An antibody facing a patch of mixed charged, polar and greasy side chains has a chemical problem: it must cover the greasy ones while giving a partner to each polar group it takes out of water. Our target, an HPF/RaiA family ribosome-associated protein from Ottowia beijingensis, offers such a patch, spread over several strands, a loop and the edge of a helix.

The target: MQVFIQTDLHIALTEKQRERFEQDLAKAVGHFDARLTRIEAHLSDVNSARGGDNDKRCLLEARPSGRQPLAVDHQAPTLELAIAGASSKLVSAMESTFGRLASARGADGGLPPVD

The starting antibody Fv: VH: EVQLVQSGAEVKKPGASVKVSCKASGYTSTFAQDYWVRQAPGQGLEWIGEILPVFDRTNFNEKFKSRATLTVDTSTSTAYLELSSLRSEDTAVYYCARHDYGIYWGQGTLVTVSS VL: DIQMTQSPSSLSASVGDRVTITCKASQNINRVLAWFQQKPGKAPKGLIYSASTLQSGVPSRFSGSGSGTDFTLTISSLQPEDFATYYCQQAGSLPITFGQGTKVEIK

Co-folded model of the target and the binder:
Amino acid sequence: MQVFIQTDLHIALTEKQRERFEQDLAKAVGHFDARLTRIEAHLSDVNSARGGDNDKRCLLEARPSGRQPLAVDHQAPTLELAIAGASSKLVSAMESTFGRLASARGADGGLPPVD
Amino acid sequence: EVQLVQSGAEVKKPGASVKVSCKASGYTSTFAQDYWVRQAPGQGLEWIGEILPVFDRTNFNEKFKSRATLTVDTSTSTAYLELSSLRSEDTAVYYCARHDYGIYWGQGTLVTVSS
Amino acid sequence: DIQMTQSPSSLSASVGDRVTITCKASQNINRVLAWFQQKPGKAPKGLIYSASTLQSGVPSRFSGSGSGTDFTLTISSLQPEDFATYYCQQAGSLPITFGQGTKVEIK
């Protein structure tokens, strides 16, 4: 699984921030690594560098092998919180999709039985 | 690599409108963000506005806000700038730029406004 | 609006020289600064974004540094094809603004 991070024009990441965020994303979706080809995060400032409350947004797009992409987003006061919230939403969406498939009996193990 | 190709030079009379296109080819992401810049003869660079289609977000330099329209046709990867109520001081080379893991520039479109 | 001031306005240098161009913002722009090159009659070419990130396909002799208000573009060993005007661009605050340019002449 490949992890990509894109920002809008108004956000600049340090090398350490980029590495940290890539690791956080990979960890958050690690349960689905065998089913995903890529995760792409888009980080933006909803006020376009004006500041304000809840002004960071993270949109996550996950690309499952042979399926349509899944996308979620989250706004928060910081990039870290926006990423965490979007990750949680993505995991929930993926658990609904793949958890039902694992519970519906295939030879495909690896996902926890939820739902 | 992203390549941006702009429409050809335009000659307009005061009061008319112009619409400049900017077609992207090659690699580009869903999260690409476009902006427009102009350079009048012998003058510095001037930002007109920006558009981020994934979030339906536009921002304009206040100087142009009442006269400029930015759109993107995502199916053709083509951005458009329309500038209305043209004046002689609008004579410039108009550039599109795209932020997509770096900043890529079109070749420029000369717009001449003369009586 | 944030004023971007480049120094010097022009310079002459020999092939192989280390060239340093500075860009100063009138207010803190964090690291939201890009550098680009323009030759007469040609499209601008992006070099550096996010203050220090080298754009794909740009030679490694180009580097950027800085944060806050003071930024530097360095060409470690000037080549004949580096004769051009260089601009900085800030997007830390709207409107996006540009430096006035630095013309590099090879002599």

Numbering runs sequentially along each chain. Binder residues are marked VH or VL, and all others are the target's. Every structure here is computed, and every verdict on binding comes from a prediction of the interface, never from a measurement. Each step is compared with the current lead, at first the starting design.

## Step 1: VH Y35F

Might VH Y35F be expected to bind the target more poorly? No, predicted binding is similar. In CDR-H1, either ring rests against L9 in the target's loop, and VH I103 now touches that leucine too. The hydroxyl appears dispensable, but removing it earns nothing, so the tyrosine stays.

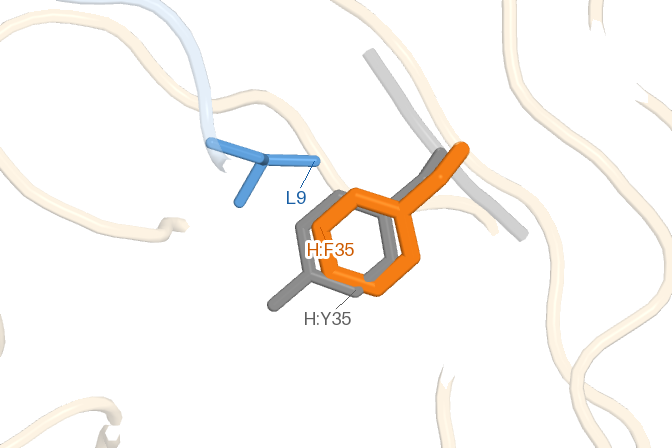
VH Y35F beside target L9, with the old side chain gray, the new one orange and target residues blue. Each close-up shows one of several predicted models, with close polar atoms joined by dashes; some don't hold up in repeat predictions, and the text doesn't count them.

## Step 2: VL S50Y

Could VL S50Y boost affinity for the target? No, it is predicted to reduce it. The CDR-L2 serine simply lies against A12. Tyrosine touches I11 as well and hydrogen-bonds to T7 and the backbones of D8 and I11. These extra contacts do not explain the loss; perhaps the ring is awkward to accommodate so near the loop.

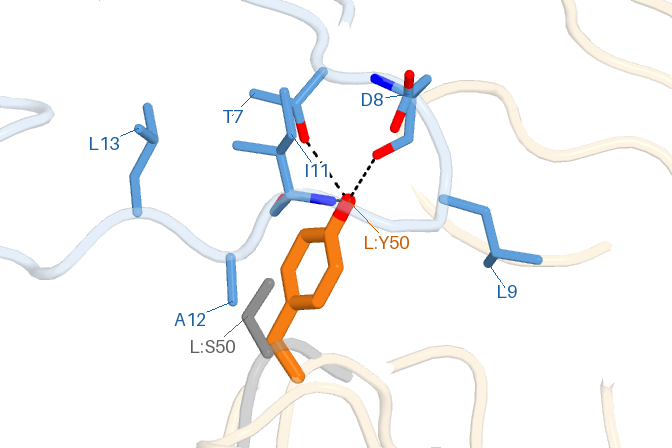
VL S50Y with target loop residues D8 to L13 and neighboring T7.

## Step 3: VL G92P

Would VL G92P tighten or loosen the grip? The prediction is a drastic loosening. This CDR-L3 glycine only grazes A49, yet with proline there is no reliable model of the complex. Proline restricts the backbone and may distort the turn beside VL A91, whose backbone hydrogen-bonds to H10.

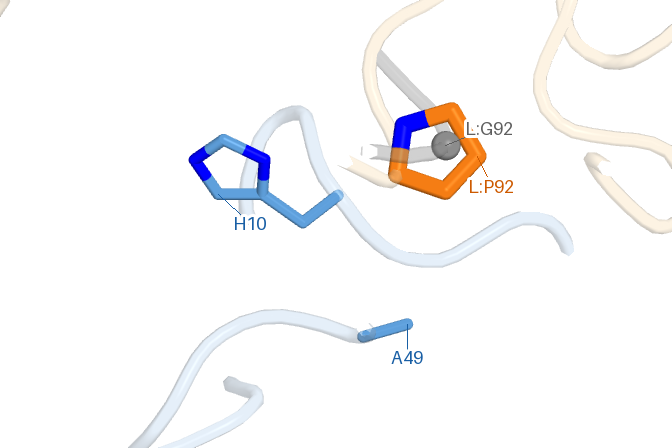
VL G92P near target H10 and A49.

## Step 4: VH D100Y + VL L94I

Imagine a binder that differs from the current lead only by VH D100Y + VL L94I. How would its affinity compare? It is predicted to be roughly unchanged. In CDR-H3, aspartate's hydrogen bond to Q6 gives way to a ring that lies on Q6 and hydrogen-bonds to E40, while the VH H99 backbone picks up a bond to Q6. In CDR-L3, isoleucine keeps leucine's contacts with H10 and S48. With no net benefit, the pair is set aside.

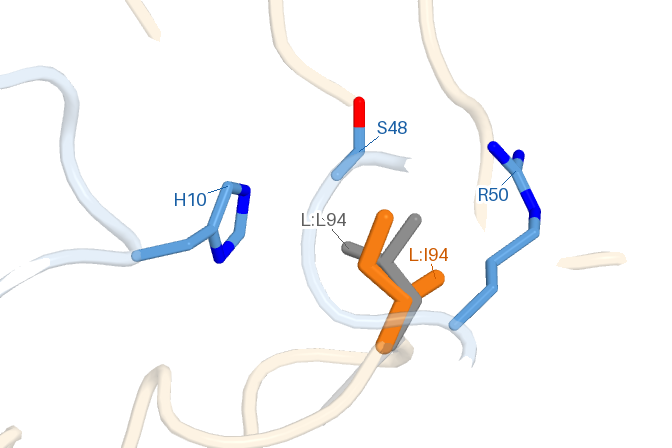
The VL L94I swap with target H10, S48 and R50.

## Step 5: VL G92N + VL I96A

Does VL G92N + VL I96A gain or lose affinity? It is predicted to lose. Asparagine, like glycine, merely brushes A49. Isoleucine, however, covers L9 and H10 from CDR-L3, and alanine holds on to neither. That missing nonpolar cover is a plausible cause, though the swaps are not separated.

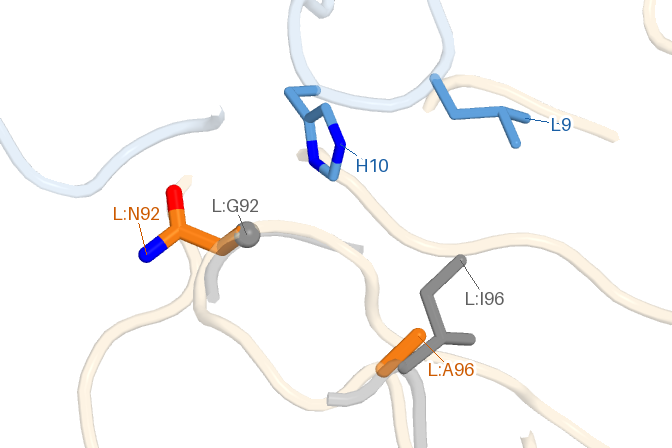
VL G92N + VL I96A with target L9 and H10.

## Step 6: VL G92I

Might VL G92I bind more poorly? Yes, poorer binding is expected. Isoleucine only skims H10 and S48. Although VH I103 reaches L9 and VL V32 reaches I11, both VH R57 and VH N59 lose their hydrogen bonds to S48. A branched side chain here seems to disturb the fit while adding little itself.

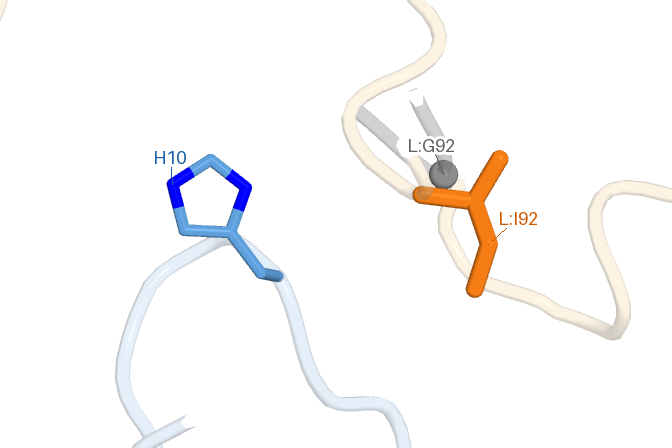
VL G92I beside target H10.

## Step 7: VH H99L + VL G92N

Could VH H99L + VL G92N strengthen binding? No, predicted binding stays level. In CDR-H3, leucine keeps histidine's packing on D8 and L9 but drops its hydrogen bond to the T7 backbone. Asparagine again hardly meets A49, and VL I96 slips off H10. Asparagine can evidently be tolerated in this pairing, which casts more suspicion on VL I96A in step 5.

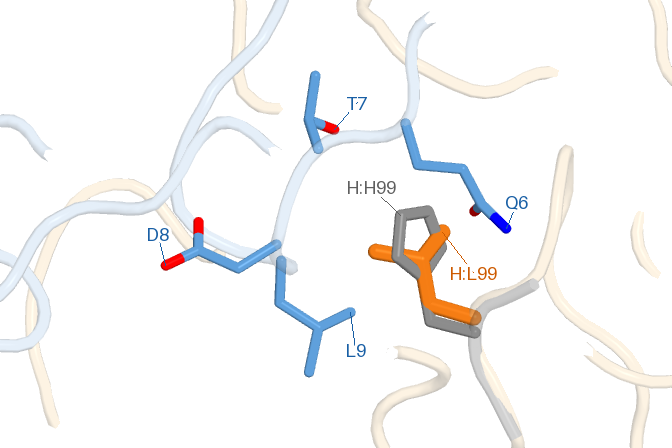
The VH H99L swap with target Q6, T7, D8 and L9.

## Step 8: VH F31W + VH D100R

Would VH F31W + VH D100R tighten or loosen the grip? Loosen it, by prediction. In CDR-H1, tryptophan still covers H42 and L59 but loses phenylalanine's contact with E40 and its backbone hydrogen bond to H42. Arginine keeps a bond to Q6 and forms a salt bridge with E40, while VH Y101 loses its backbone bond to Q6. Either swap could be responsible; a new salt bridge is no guarantee of a gain.

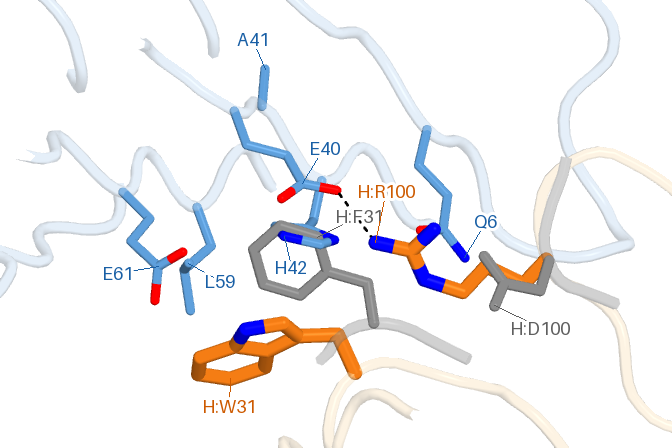
VH F31W + VH D100R with target Q6, E40, H42 and L59.

## Step 9: VH F55Y + VL L94I

Picture the current lead with VH F55Y + VL L94I. How would its affinity compare? It is predicted to be higher. The CDR-H2 ring stays on target R57 and L59 but leaves H42 and S44. Isoleucine keeps H10 and lets go of S48, while VL V32 picks up A12. These contacts do not account for the gain, and neither swap can claim it alone. Both are carried into the new lead.

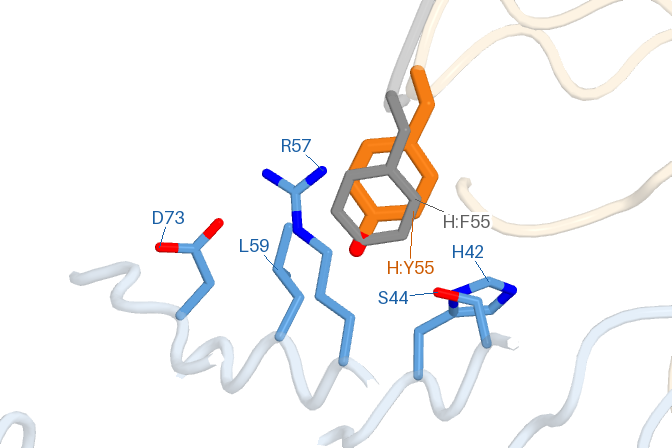
The VH F55Y swap with target H42, S44, R57 and L59.

## Step 10: VH L52P + VL I96T

Does VH L52P + VL I96T gain or lose affinity? A large loss is predicted. Proline gives up the CDR-H2 leucine's contact with H42, and the smaller, more polar threonine only grazes L9 and H10, where isoleucine rests on H10. VH R57 also loses its salt bridge to D8 and its bond to the D45 backbone. VH Y101 gains a bond to the I5 backbone, apparently too little to offset damage in two places.

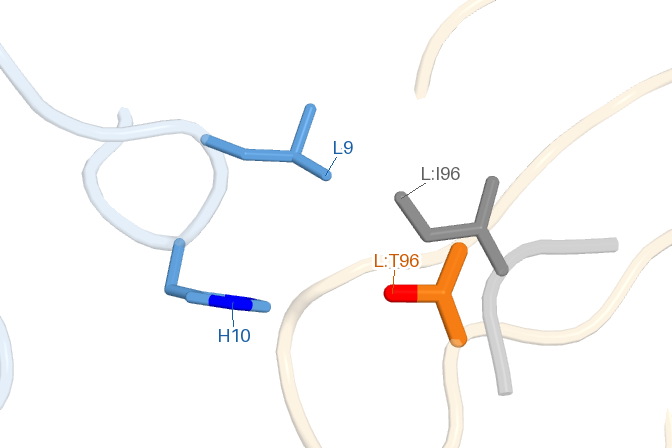
The VL I96T swap with target L9 and H10.

## Step 11: VH F31I

Might VH F31I be expected to bind more weakly? Yes, weaker binding is predicted. In the current lead, phenylalanine spans Q6, E40, H42 and L59, whereas isoleucine reaches only Q6 and H42. Being greasy is apparently not enough: a flat ring seems better shaped to lie across these strands.

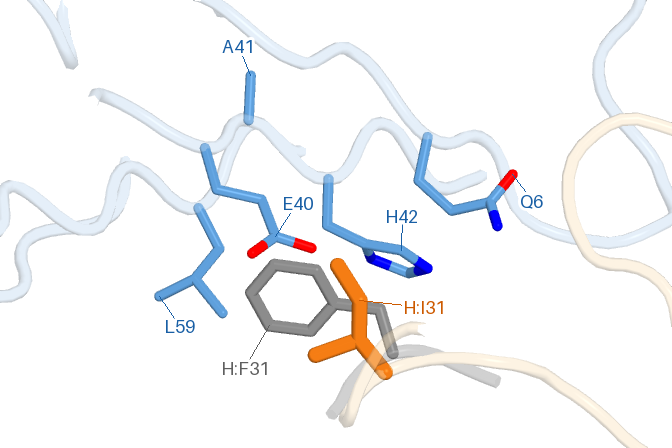
VH F31I with target Q6, E40, H42 and L59.

## Step 12: VL S93I

Could VL S93I raise affinity? No, it is expected to hold steady. This CDR-L3 serine scarcely reaches A49, and isoleucine finds no lasting partner. VL I94 gains contact with A49 while VL V32 loses A12, which looks like an even trade at the margin.

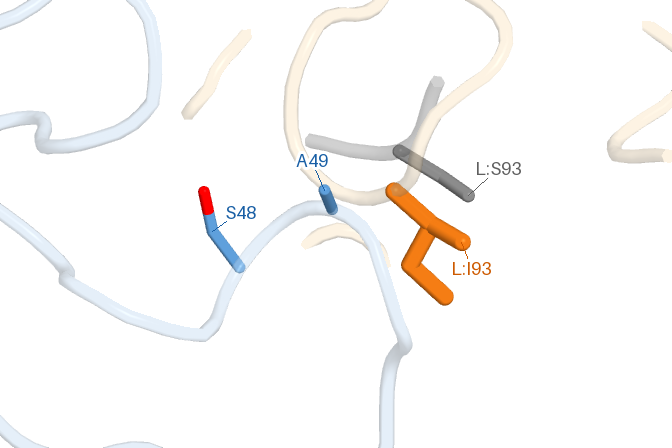
VL S93I near target S48 and A49.

## Step 13: VH L52P + VL Y49R

Would VH L52P + VL Y49R tighten or loosen the grip? It is predicted to loosen. Proline again abandons H42, and VH R57 again loses D8 and D45, now ending up near the positive target R50. VH F31 comes off Q6. In the VL framework, a tyrosine that just brushes R18 becomes an arginine close to that like charge. The repeated pattern suggests that proline misshapes CDR-H2, and repulsion may add to the cost.

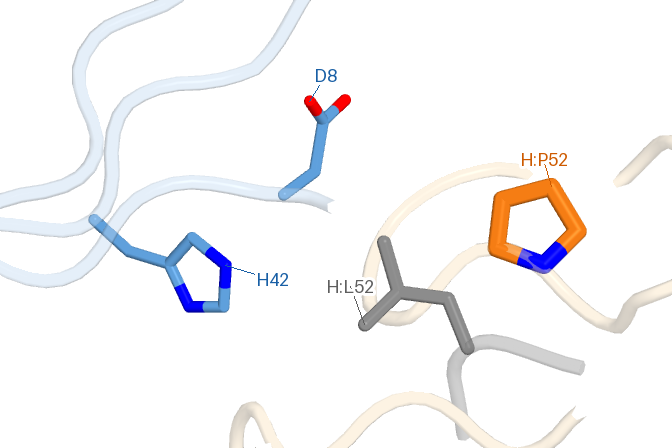
The VH L52P swap with target D8 and H42.

## Step 14: VL S93M

Suppose the only change is VL S93M. How would affinity compare? It is predicted to be comparable. Methionine, like serine, makes only glancing contact with A49, and a new bond from VH Y101 to the I5 backbone brings no clear benefit. With isoleucine also neutral, this position seems too peripheral to reward a greasy side chain.

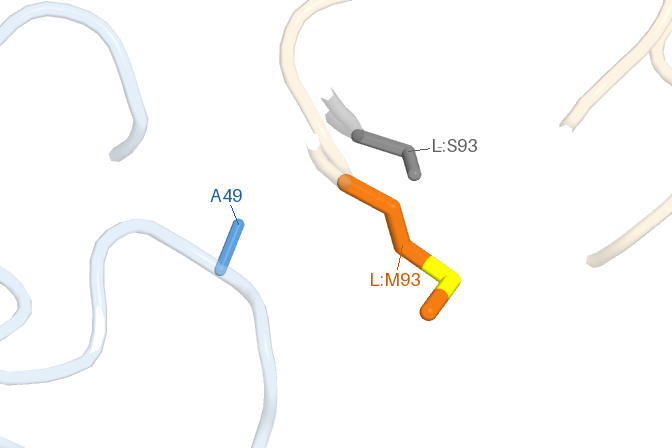
VL S93M beside target A49.

## Step 15: VH Y55K + VH R57Q

Does VH Y55K + VH R57Q gain or lose affinity? It loses, according to the prediction. Lysine gives up the ring's packing on target R57 and L59, hardly touching the former. Glutamine only brushes V46, forfeiting arginine's salt bridge to D8 and bonds to D45 and S48. Neighbors gain contacts with A41, D8 and L59, but these seem a poor exchange for two CDR-H2 anchors.

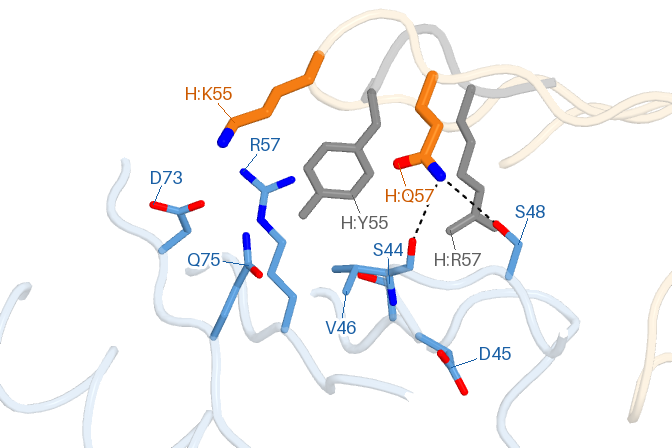
VH Y55K + VH R57Q with target D45, V46, S48 and R57.

## Step 16: VH D100Y

Might VH D100Y on its own bind more poorly? No, it is predicted to bind better, and it becomes the current lead. In place of aspartate's bond to Q6, tyrosine lies over Q6 and E40 and hydrogen-bonds to E40. Removing a negative charge near that glutamate may also help.

CDR-H1 engages too, with VH Y27 bonding to R38, VH S29 to E40 and VH T30 to E61, although VH R57 loses D45 and VH Y101 stops packing on Q6. The same swap was part of a neutral pair in step 4, before VH Y55 was present, so its value may depend on context.

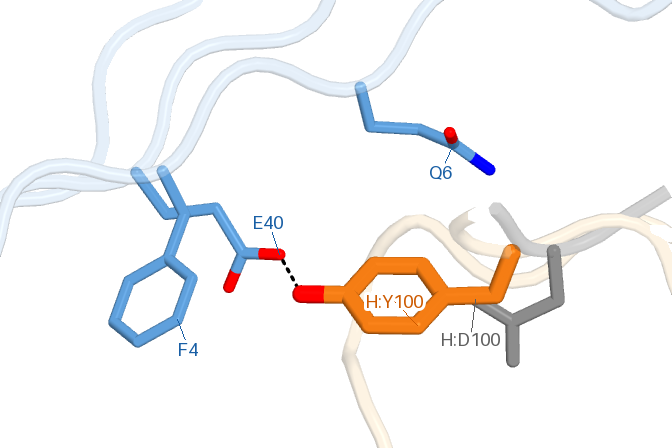
VH D100Y with target F4, Q6 and E40.

## Step 17: VH H99Y

Could VH H99Y boost affinity? Yes, a gain is predicted, and the swap is carried forward. Tyrosine preserves histidine's backbone bond to Q6 and its contact with L9, adds packing on Q6, and hydrogen-bonds to T7, where histidine bonded to the backbone. Around it, the VH F31 backbone bonds to Q6, VH Y55 settles on H42 and VH Y100 bonds to R38. A larger ring with a polar tip seems to fill this junction of strand and loop more completely.

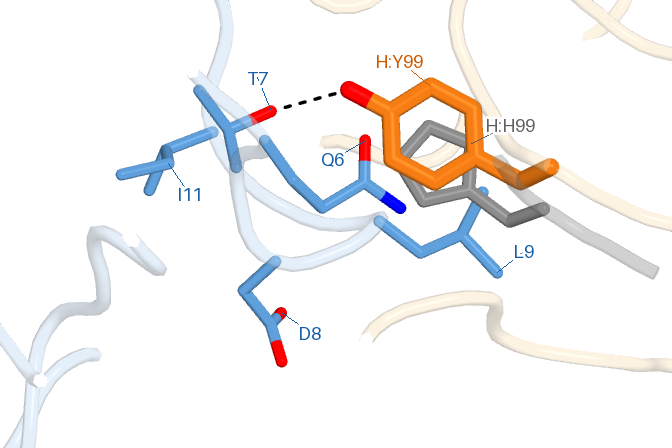
VH H99Y with target Q6, T7, D8 and L9.

## Step 18: VL R31S

Would VL R31S tighten or loosen the grip? Neither, by prediction. The CDR-L1 arginine leans on T14, while serine only grazes A12. That outlying contact appears to matter little, and the lead keeps its arginine.

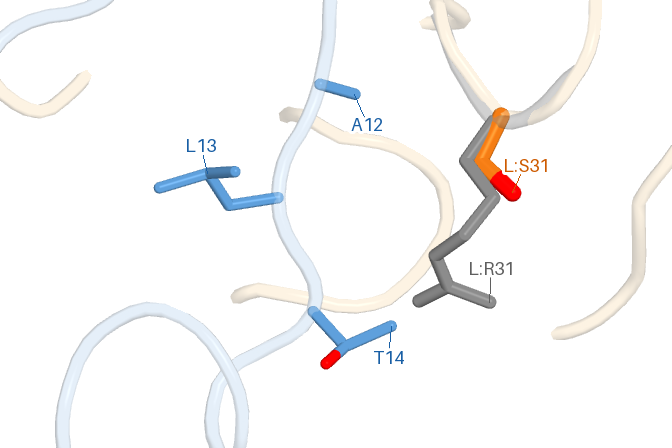
VL R31S with target A12, L13 and T14.

## What the target asks for

The best design overall comes from step 17 and carries VH F55Y + VH H99Y + VH D100Y + VL L94I. It is predicted to bind far better than the start, and its interface is modelled with confidence.

Its sequence: VH: EVQLVQSGAEVKKPGASVKVSCKASGYTSTFAQDYWVRQAPGQGLEWIGEILPVYDRTNFNEKFKSRATLTVDTSTSTAYLELSSLRSEDTAVYYCARYYYGIYWGQGTLVTVSS VL: DIQMTQSPSSLSASVGDRVTITCKASQNINRVLAWFQQKPGKAPKGLIYSASTLQSGVPSRFSGSGSGTDFTLTISSLQPEDFATYYCQQAGSIPITFGQGTKVEIK

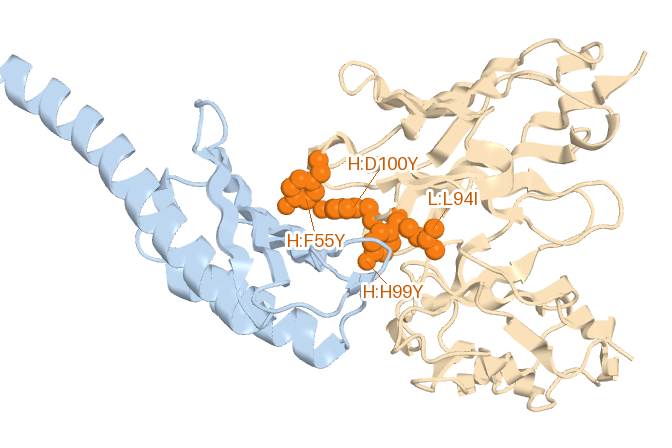
The final complex, with the target pale blue, the binder pale orange and side chains that differ from the start as orange spheres.

On the target's strands, the predictions favor aromatic rings, often with a hydroxyl to meet polar neighbors. Phenylalanine at VH 31 spans Q6, E40, H42 and L59. Tyrosine at VH 99 meets Q6 and T7, at VH 100 bonds to R38 and E40, and at VH 55 covers H42 and L59 and bonds to target R57. VH Y101 extends the contact to F4, I5 and R18, while small polar side chains at VH 29 and VH 30 meet E40 and E61.

On the target's loop, the models favor nonpolar cover for L9 and H10, from a ring at VH 35 and isoleucines at VL 94 and VL 96. Polar partners complete the hold: VH Q33 for the L9 backbone, VH E50 and the VL A91 backbone for H10, and VH R57 for D8.

The predictions argue against proline or isoleucine at VL 92, tyrosine at VL 50 and isoleucine at VH 31. On the weaker evidence of paired swaps, they also discourage proline at VH 52, tryptophan at VH 31 with arginine at VH 100, shrinking VL I96, stripping the ring and arginine from VH 55 and VH 57, and placing a positive charge beside R18. VL 31 and VL 93 appear to leave room for variation.